Reshaping a nanobody against an Eggerthellaceae methyltransferase family protein

The starting design is a nanobody that rests on its target mainly through CDR1 and CDR2, with help from the framework. Residues are numbered sequentially along each chain, without an antibody scheme. All structures here are computed, and every binding outcome is a prediction drawn from them, not a measurement.

Target: MDVMGKPDTVLDLACGSLRFERFLPDAIAYAVDACDPLVEEAGGAGPNVRFQKLDIIRILLDGGDLTEAIEAPMCDAAVCFGFMHHVPGFDRRVAVLKALVDCVRPGGHVCVSFWQFMNNGKLAEKARCTTEAACAEIGLDQDVLEENDYLIGWQNAVGAYRYCHHFTNGEVEQLAQAVSDGACAVEFFNADGRTGDMNRYCVLRRL

Starting nanobody: EVQLVESGGGLVQAGGSLRLSCVASGIELDVDYTAWYRQPPGNERDWVATIILDLTGYADSVKGRFTVSRDNAKNTLYLQMNSLEPEDTATYYCWDGKNQIWGQGTLVTVSS

Predicted complex (target, then binder):
């Protein structure tokens, strides 16, 4: 992301296999994820990455303070990619954004992706069908799911489902507004996927 | 060593209550999907209750009587069973969807 420049330090919240760190080989990256095996599968990230195992969703569900749980200095930038769709509820999504903002220095940038899988017709049909089947199979009343909440099947696993939230452009703007006392939105754009609209990105600058 | 260990089963009179526990060790319980199943004597294993994040779902036969919950600090899944009926007699198993593992089971016997 050109707006972020080349930071010396970066927080990578929900870092997965450390794909983002490959684009910043000269930065010190503080990478946070619940799953050590994903980091180990990547072969380690080299000397510039400091990994912290942290189950972000568990902290949010327990009402914990995500900012206090993150063991990183105040970084020049922060990113959170491919994660927000697993966070249940608007207030918890705001809490993630607030934590990202709190972890960058004033004037630093935060870049977050929001999955828009329902923009793909095949993914949308699969998500609707899987959610209906899961709710019938496991007795969840669909009314307990919020608008744009879905359950996605885990490959080859009977009865294994994962929560996913589809983001509209309007919700992304509402989330940015919810943190506007600490950061301003400087850019919104769509990217990724065959049609370029699988993700909505929001770039915030800490005030 | 990754395992799930159920406990809290036993003999109880109809109308009574039991609280089952499932403690995970070697892994953290999957917050996306964990569940309780039961196997009545001589029958197949049936789904009982599910918790996904903080959303819960129940089989029709137990809805309103059973409550599933998770205590992340104790890495434990619970099943509170109230107003027990003889038809609830079964071995109860917990299931972790991400790791696809079962516990050893705990026997619940409900007498008339």

In CDR1, V31 lies against target I57, R58 and L61, D32 forms a salt bridge with target R162, and Y33 hydrogen-bonds to the backbone of target G159. In CDR2, L53 nestles among target L61, P88 and Y163, D54 pairs with target R92, and L55 meets target L140 and V144. Each variant is built on the baseline, meaning the best design so far, and compared with it.

In which direction does D32G shift predicted affinity? Sharply upward. Binder position 32 gives up its salt bridge with target R162 and now only grazes target Y161. Meanwhile, binder Y33 gains contact with target Y161, W95 with target A160, and N75 with target R58. Glycine's small size and flexibility may let its neighbors settle more closely. D32G joins the baseline.

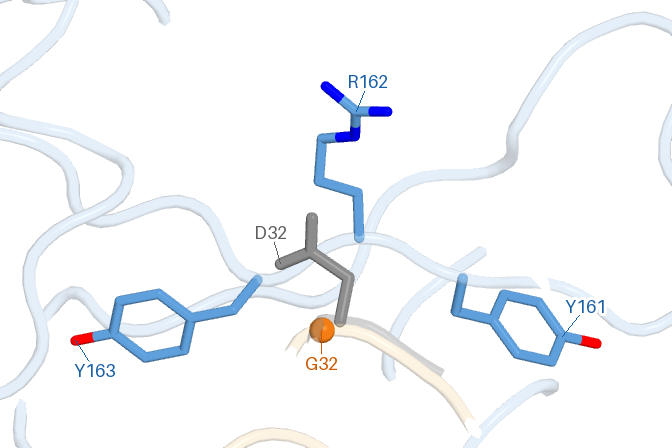
D32G near target Y161, R162 and Y163, with the old side chain gray, the new one orange and target residues blue. Here and below, any dashes link polar atoms that lie close in one sampled model; some don't hold up in repeat predictions, and the text doesn't count them.

Does D54G make the nanobody a weaker binder? Yes, it is predicted to be much weaker. Glycine removes the CDR2 carboxylate that pairs with target R92, and the variant has no reliable modeled placement. That charge pair probably helps anchor the loop, and the baseline keeps D54.

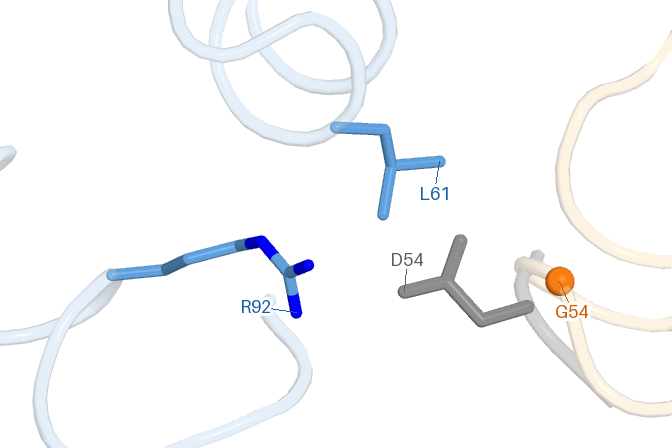
D54G with target L61 and R92.

How would G32D, Y33F, L55F and G97P together change engagement with the target? They strengthen it in the prediction. Binder D32 recovers the bridge to target R162. F33 loses tyrosine's hydrogen bond but lies against target W154, A160 and Y161, while the larger F55 extends to target L145 and Y163. In CDR3, P97 meets target A160 and K98 meets target W154. Broader nonpolar contact may explain the gain, though no single mutation can be credited. All four carry forward.

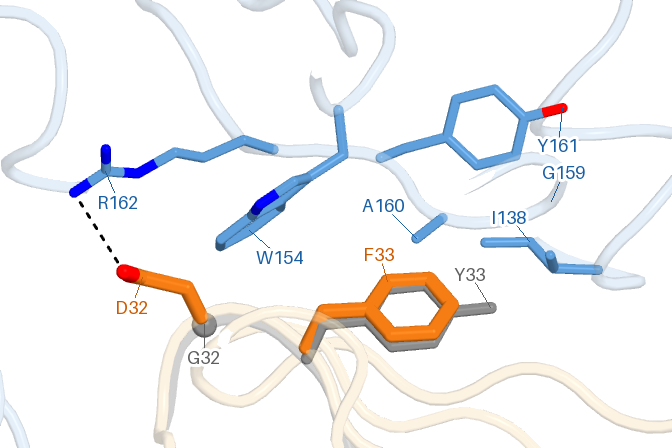
Y33F and G32D near target W154, G159, A160, Y161 and R162.

Would one expect a variant with D32E, F33N and G57R to bind less well than the baseline? Yes, far weaker binding is anticipated. Binder E32 keeps the bridge to target R162, but neither it nor N33 rests on target W154. N33 trades the ring's packing for a hydrogen bond to the backbone of target Y161. Binder R57 meets target L140, while F55 loses that contact. The polar replacements seem to compensate poorly for lost packing, and none is kept.

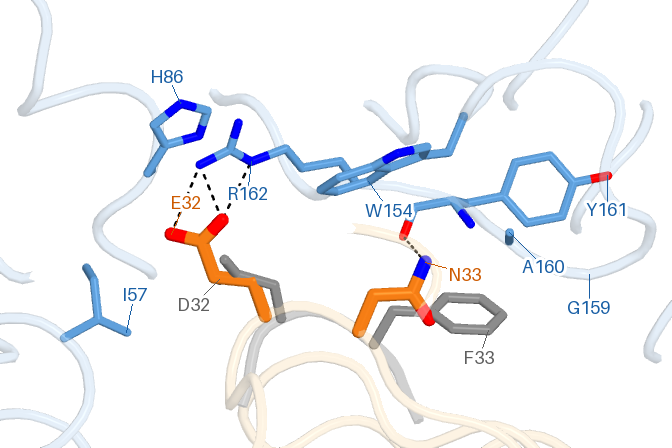
F33N and D32E near target W154, A160, Y161 and R162.

How does K98R stack up against the baseline? Roughly level in predicted binding. Either long, positive side chain in CDR3 can lie against target W154. Arginine also comes near the like charge of target R162, apparently at little net cost. The baseline retains K98.

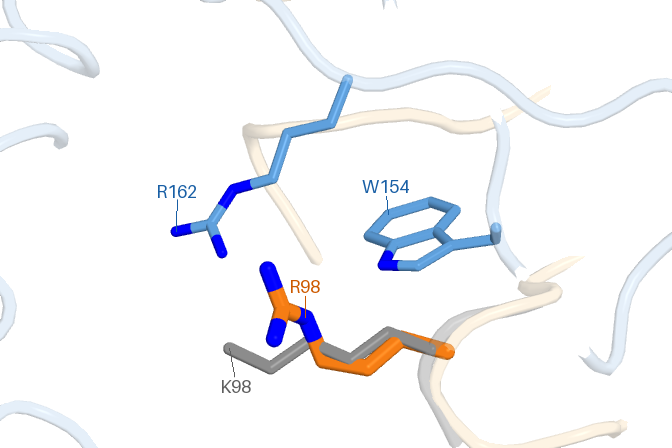
K98R with target W154 and R162.

True or false: a variant with Y58N, P97T and K98R binds about as well as the baseline? False; it is predicted to bind worse. Binder N58 preserves the backbone hydrogen bond with target I138. T97 shifts from target A160 to W154, and R98 leaves that tryptophan to pair with target D55. Since K98R alone made little difference, losing the rigid proline or the tyrosine ring is the likelier cause. The baseline stands.

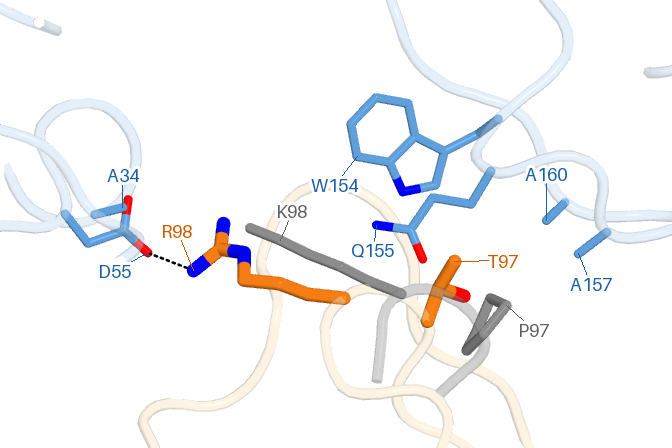
P97T and K98R near target D55, W154 and A160.

Which way does D54E move predicted affinity? Neither way; it is likely about unchanged. The longer binder side chain still bridges to target R92 and also lies against target L61. Set beside the glycine result, this suggests that the charge matters more than the exact reach. D54 stays in the baseline.

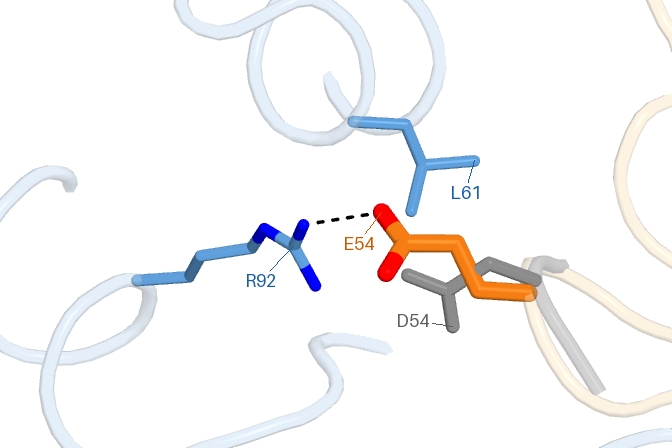
D54E with target L61 and R92.

Do L53A, F55L and K98E weaken the binder? Yes, greatly, according to the prediction. Binder A53 is too short to fill the space among target L61, P88 and Y163. L55 loses target L145 and Y163, and E98 only brushes target W154. The nanobody shifts, moving its framework toward target V158 and G159 as CDR1 loses contacts with target R58. Reduced hydrophobic bulk in CDR2 may unseat it, although the charge reversal could contribute. These mutations are dropped.

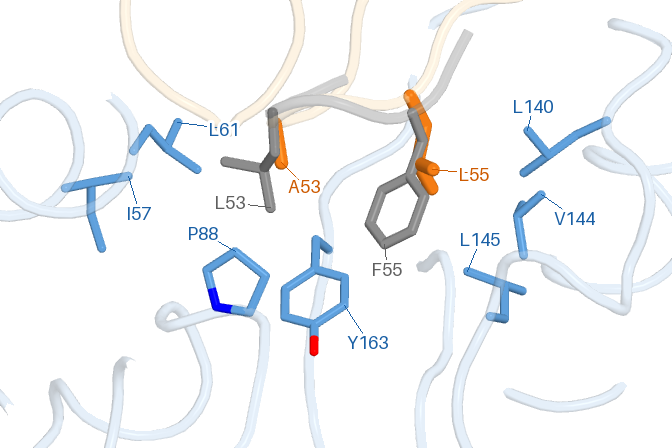
F55L and L53A near target L61, P88, L140, V144 and Y163.

What would D54V, P97L and Q100K do to engagement? They weaken it substantially in the model. Binder V54 cannot form the salt bridge with target R92. L97 still meets target A160, K100 finds no lasting partner, and binder F33 loses its packing on target W154 and Y161. The missing acid is a plausible cause, given D54G, but the CDR3 mutations may share the blame. The baseline is unchanged.

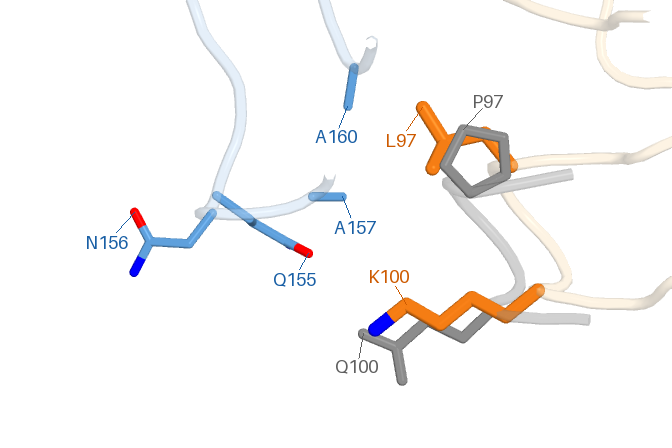
P97L and Q100K near target N156, A157 and A160.

Should one anticipate poorer binding from D32W? Yes, weaker binding is expected. The binder's new tryptophan lies against target I57, H86 and R162, but the salt bridge and the contact with target W154 disappear. Binder F55 also trades target L140 for P88. A bulky ring here may nudge the neighboring loop out of place, so D32 remains.

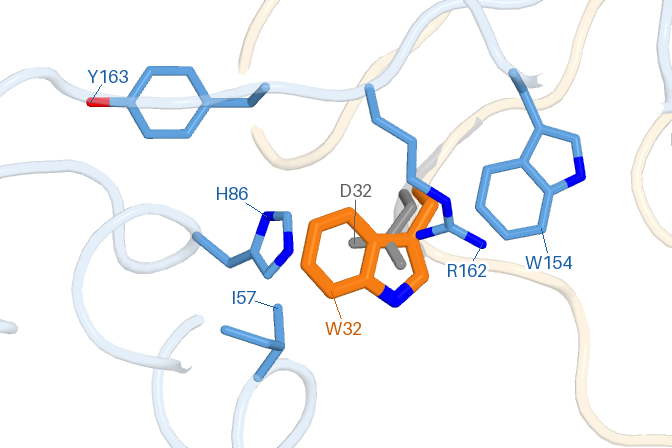
D32W with target I57, H86, W154 and R162.

Where does a variant with E28R, T50Y, F55R and G57Y stand against the baseline? Far behind in predicted binding. It has no dependable placement from which to read new contacts. Arginine at binder position 55 would bring charge to the greasy patch around target L140 and V144, and the tyrosines might crowd target I138. These are only possibilities, and nothing carries forward.

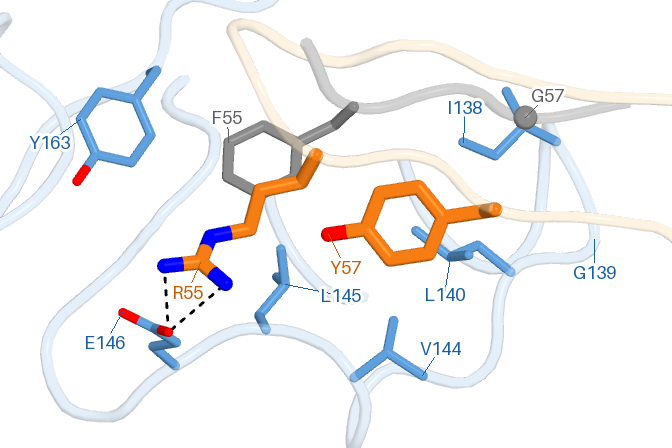
F55R and G57Y near target I138, L140, V144 and L145.

True or false: D32G, D54E and F55L together leave binding about equal to the baseline's? False; the variant is predicted to bind better. Binder G32 releases target R162, which now pairs with binder D30. E54 holds target R92 and adds contact with target L61, while L55 covers just target L140 and V144. The earlier single mutations point toward glycine as a contributor, but this combination does not isolate it. All three enter the baseline.

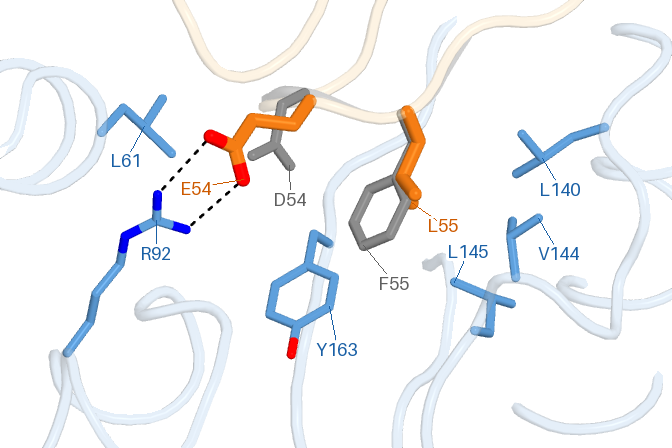
F55L and D54E near target L61, R92, L140 and V144.

In which direction do L29F, G32L, E54D and P97Y push predicted affinity? Steeply downward. No trustworthy arrangement of the complex emerges, so contacts cannot explain the loss. Aspartate has already served at binder position 54, which casts suspicion on the larger side chains in CDR1 and CDR3. Leucine at 32 may take up room that glycine leaves free. The baseline stays.

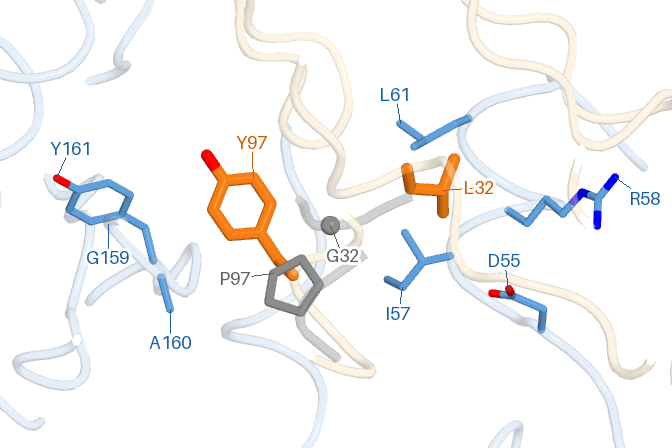
P97Y and G32L near target I57, R58, A160 and Y161.

Do F33G, I52Y, G57N and W95L make a weaker binder? Yes, a far weaker one is predicted. The model again fails to place the nanobody with confidence. The mutations remove the binder rings that cover target A160 and Y161 (F33) and target A157 and G159 (W95), and add bulk beside target L151. Any of these could matter, and none is adopted.

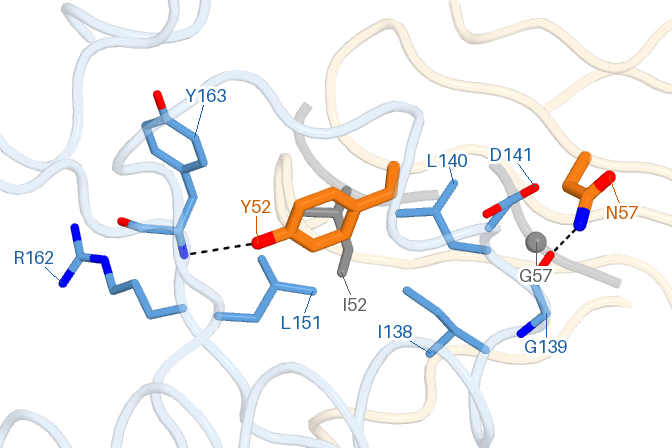
I52Y and G57N near target I138, L140 and L151.

How would E28T, I52V, E54K and L55M alter engagement? They weaken it markedly in the prediction. Binder K54 puts a positive charge where an acid faced target R92, and it finds no stable contact. The shorter V52 hardly reaches target L151. Although T28 meets target D55 and M55 adds target L145, the nanobody shifts and CDR1 loses contacts with target R58. The reversed charge is a likely contributor, and the baseline holds.

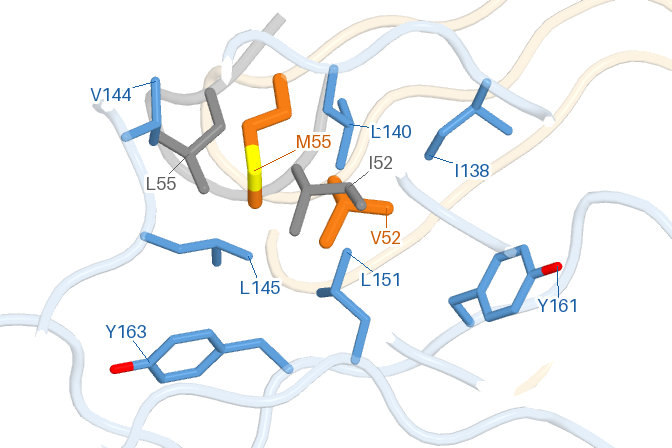
L55M and I52V near target L140, V144, L145 and L151.

Would one expect E28I, G32D, L53V and E54D to give poorer binding than the baseline? Yes, much poorer binding is anticipated. Binder V53 keeps leucine's partners, D54 still bridges to target R92, and D32 takes over target R162 from D30. However, I28 only skims target R58, and binder L29 and N75 lose their hydrogen bonds to it. A looser hold on that arginine may account for part of the drop. The variant is set aside.

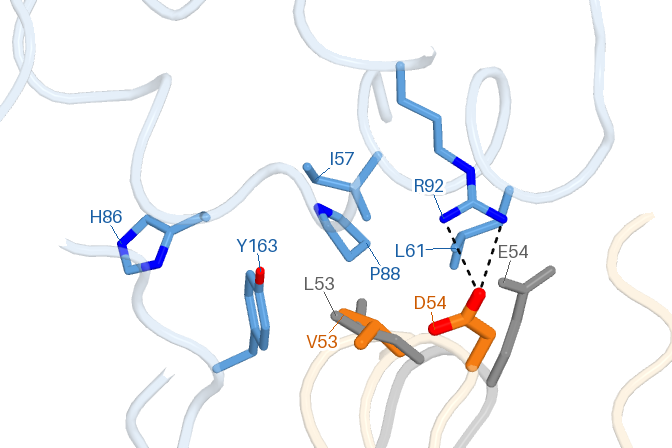
L53V and E54D near target L61, P88, R92 and Y163.

How does a variant with E28D, F33Y and P97G compare with the baseline? It falls behind in predicted binding. The shorter binder D28 no longer rests on target R58 but remains near the like charge of target D55. Y33 regains its hydrogen bond to target G159, while G97 leaves target A160 and binder W95 loses target G159. The restored bond apparently cannot offset the lost packing, so the baseline is retained.

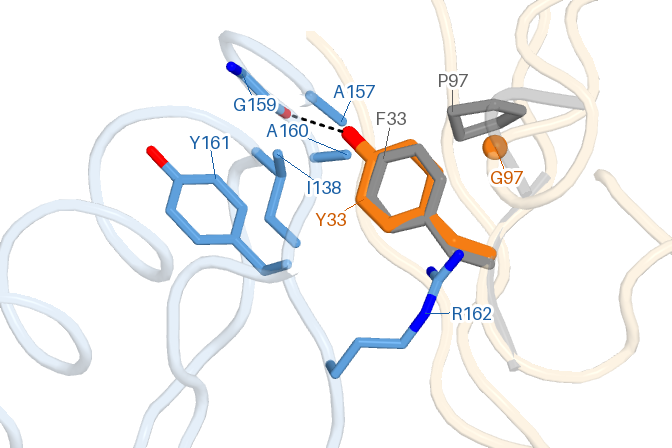
F33Y and P97G near target G159, A160 and Y161.

The best design overall carries D32G, Y33F, D54E and G97P relative to the start. Its predicted binding is far better, and its interface is modeled with confidence.

Final nanobody: EVQLVESGGGLVQAGGSLRLSCVASGIELDVGFTAWYRQPPGNERDWVATIILELTGYADSVKGRFTVSRDNAKNTLYLQMNSLEPEDTATYYCWDPKNQIWGQGTLVTVSS

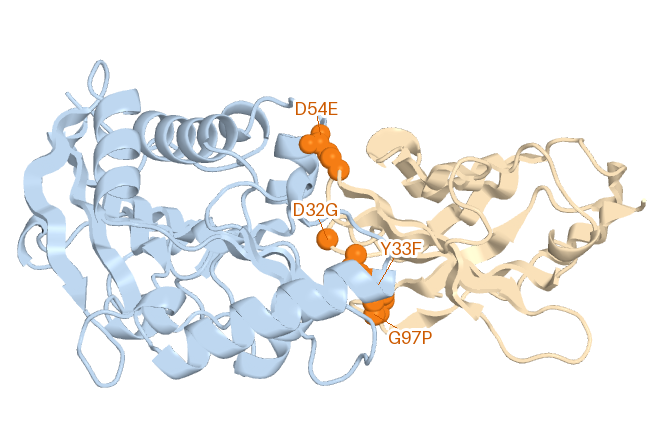
The final complex, with the target pale blue, the binder pale orange and side chains that differ from the start as orange spheres.

For this target, the predictions favor an acid at binder position 54, either aspartate or glutamate, facing target R92. Around it they favor hydrophobic side chains: I52 on target L151, L53 among target L61, P88 and Y163, and leucine or phenylalanine at 55 on target L140 and V144. In CDR1 they favor glycine at 32, with D30 available to pair with target R162, and an aromatic ring at 33 over target A160 and Y161. Binder W95 and P97 cover target A157, G159 and A160, while E28, the L29 backbone, V31, N72 and N75 hold target R58.

The predictions argue most directly against removing the acid at binder position 54 or placing tryptophan at 32. Less certainly, because the mutations came in groups, they also discourage shrinking the binder's side chains at 33 or 53, replacing P97, and loosening the contacts with target R58.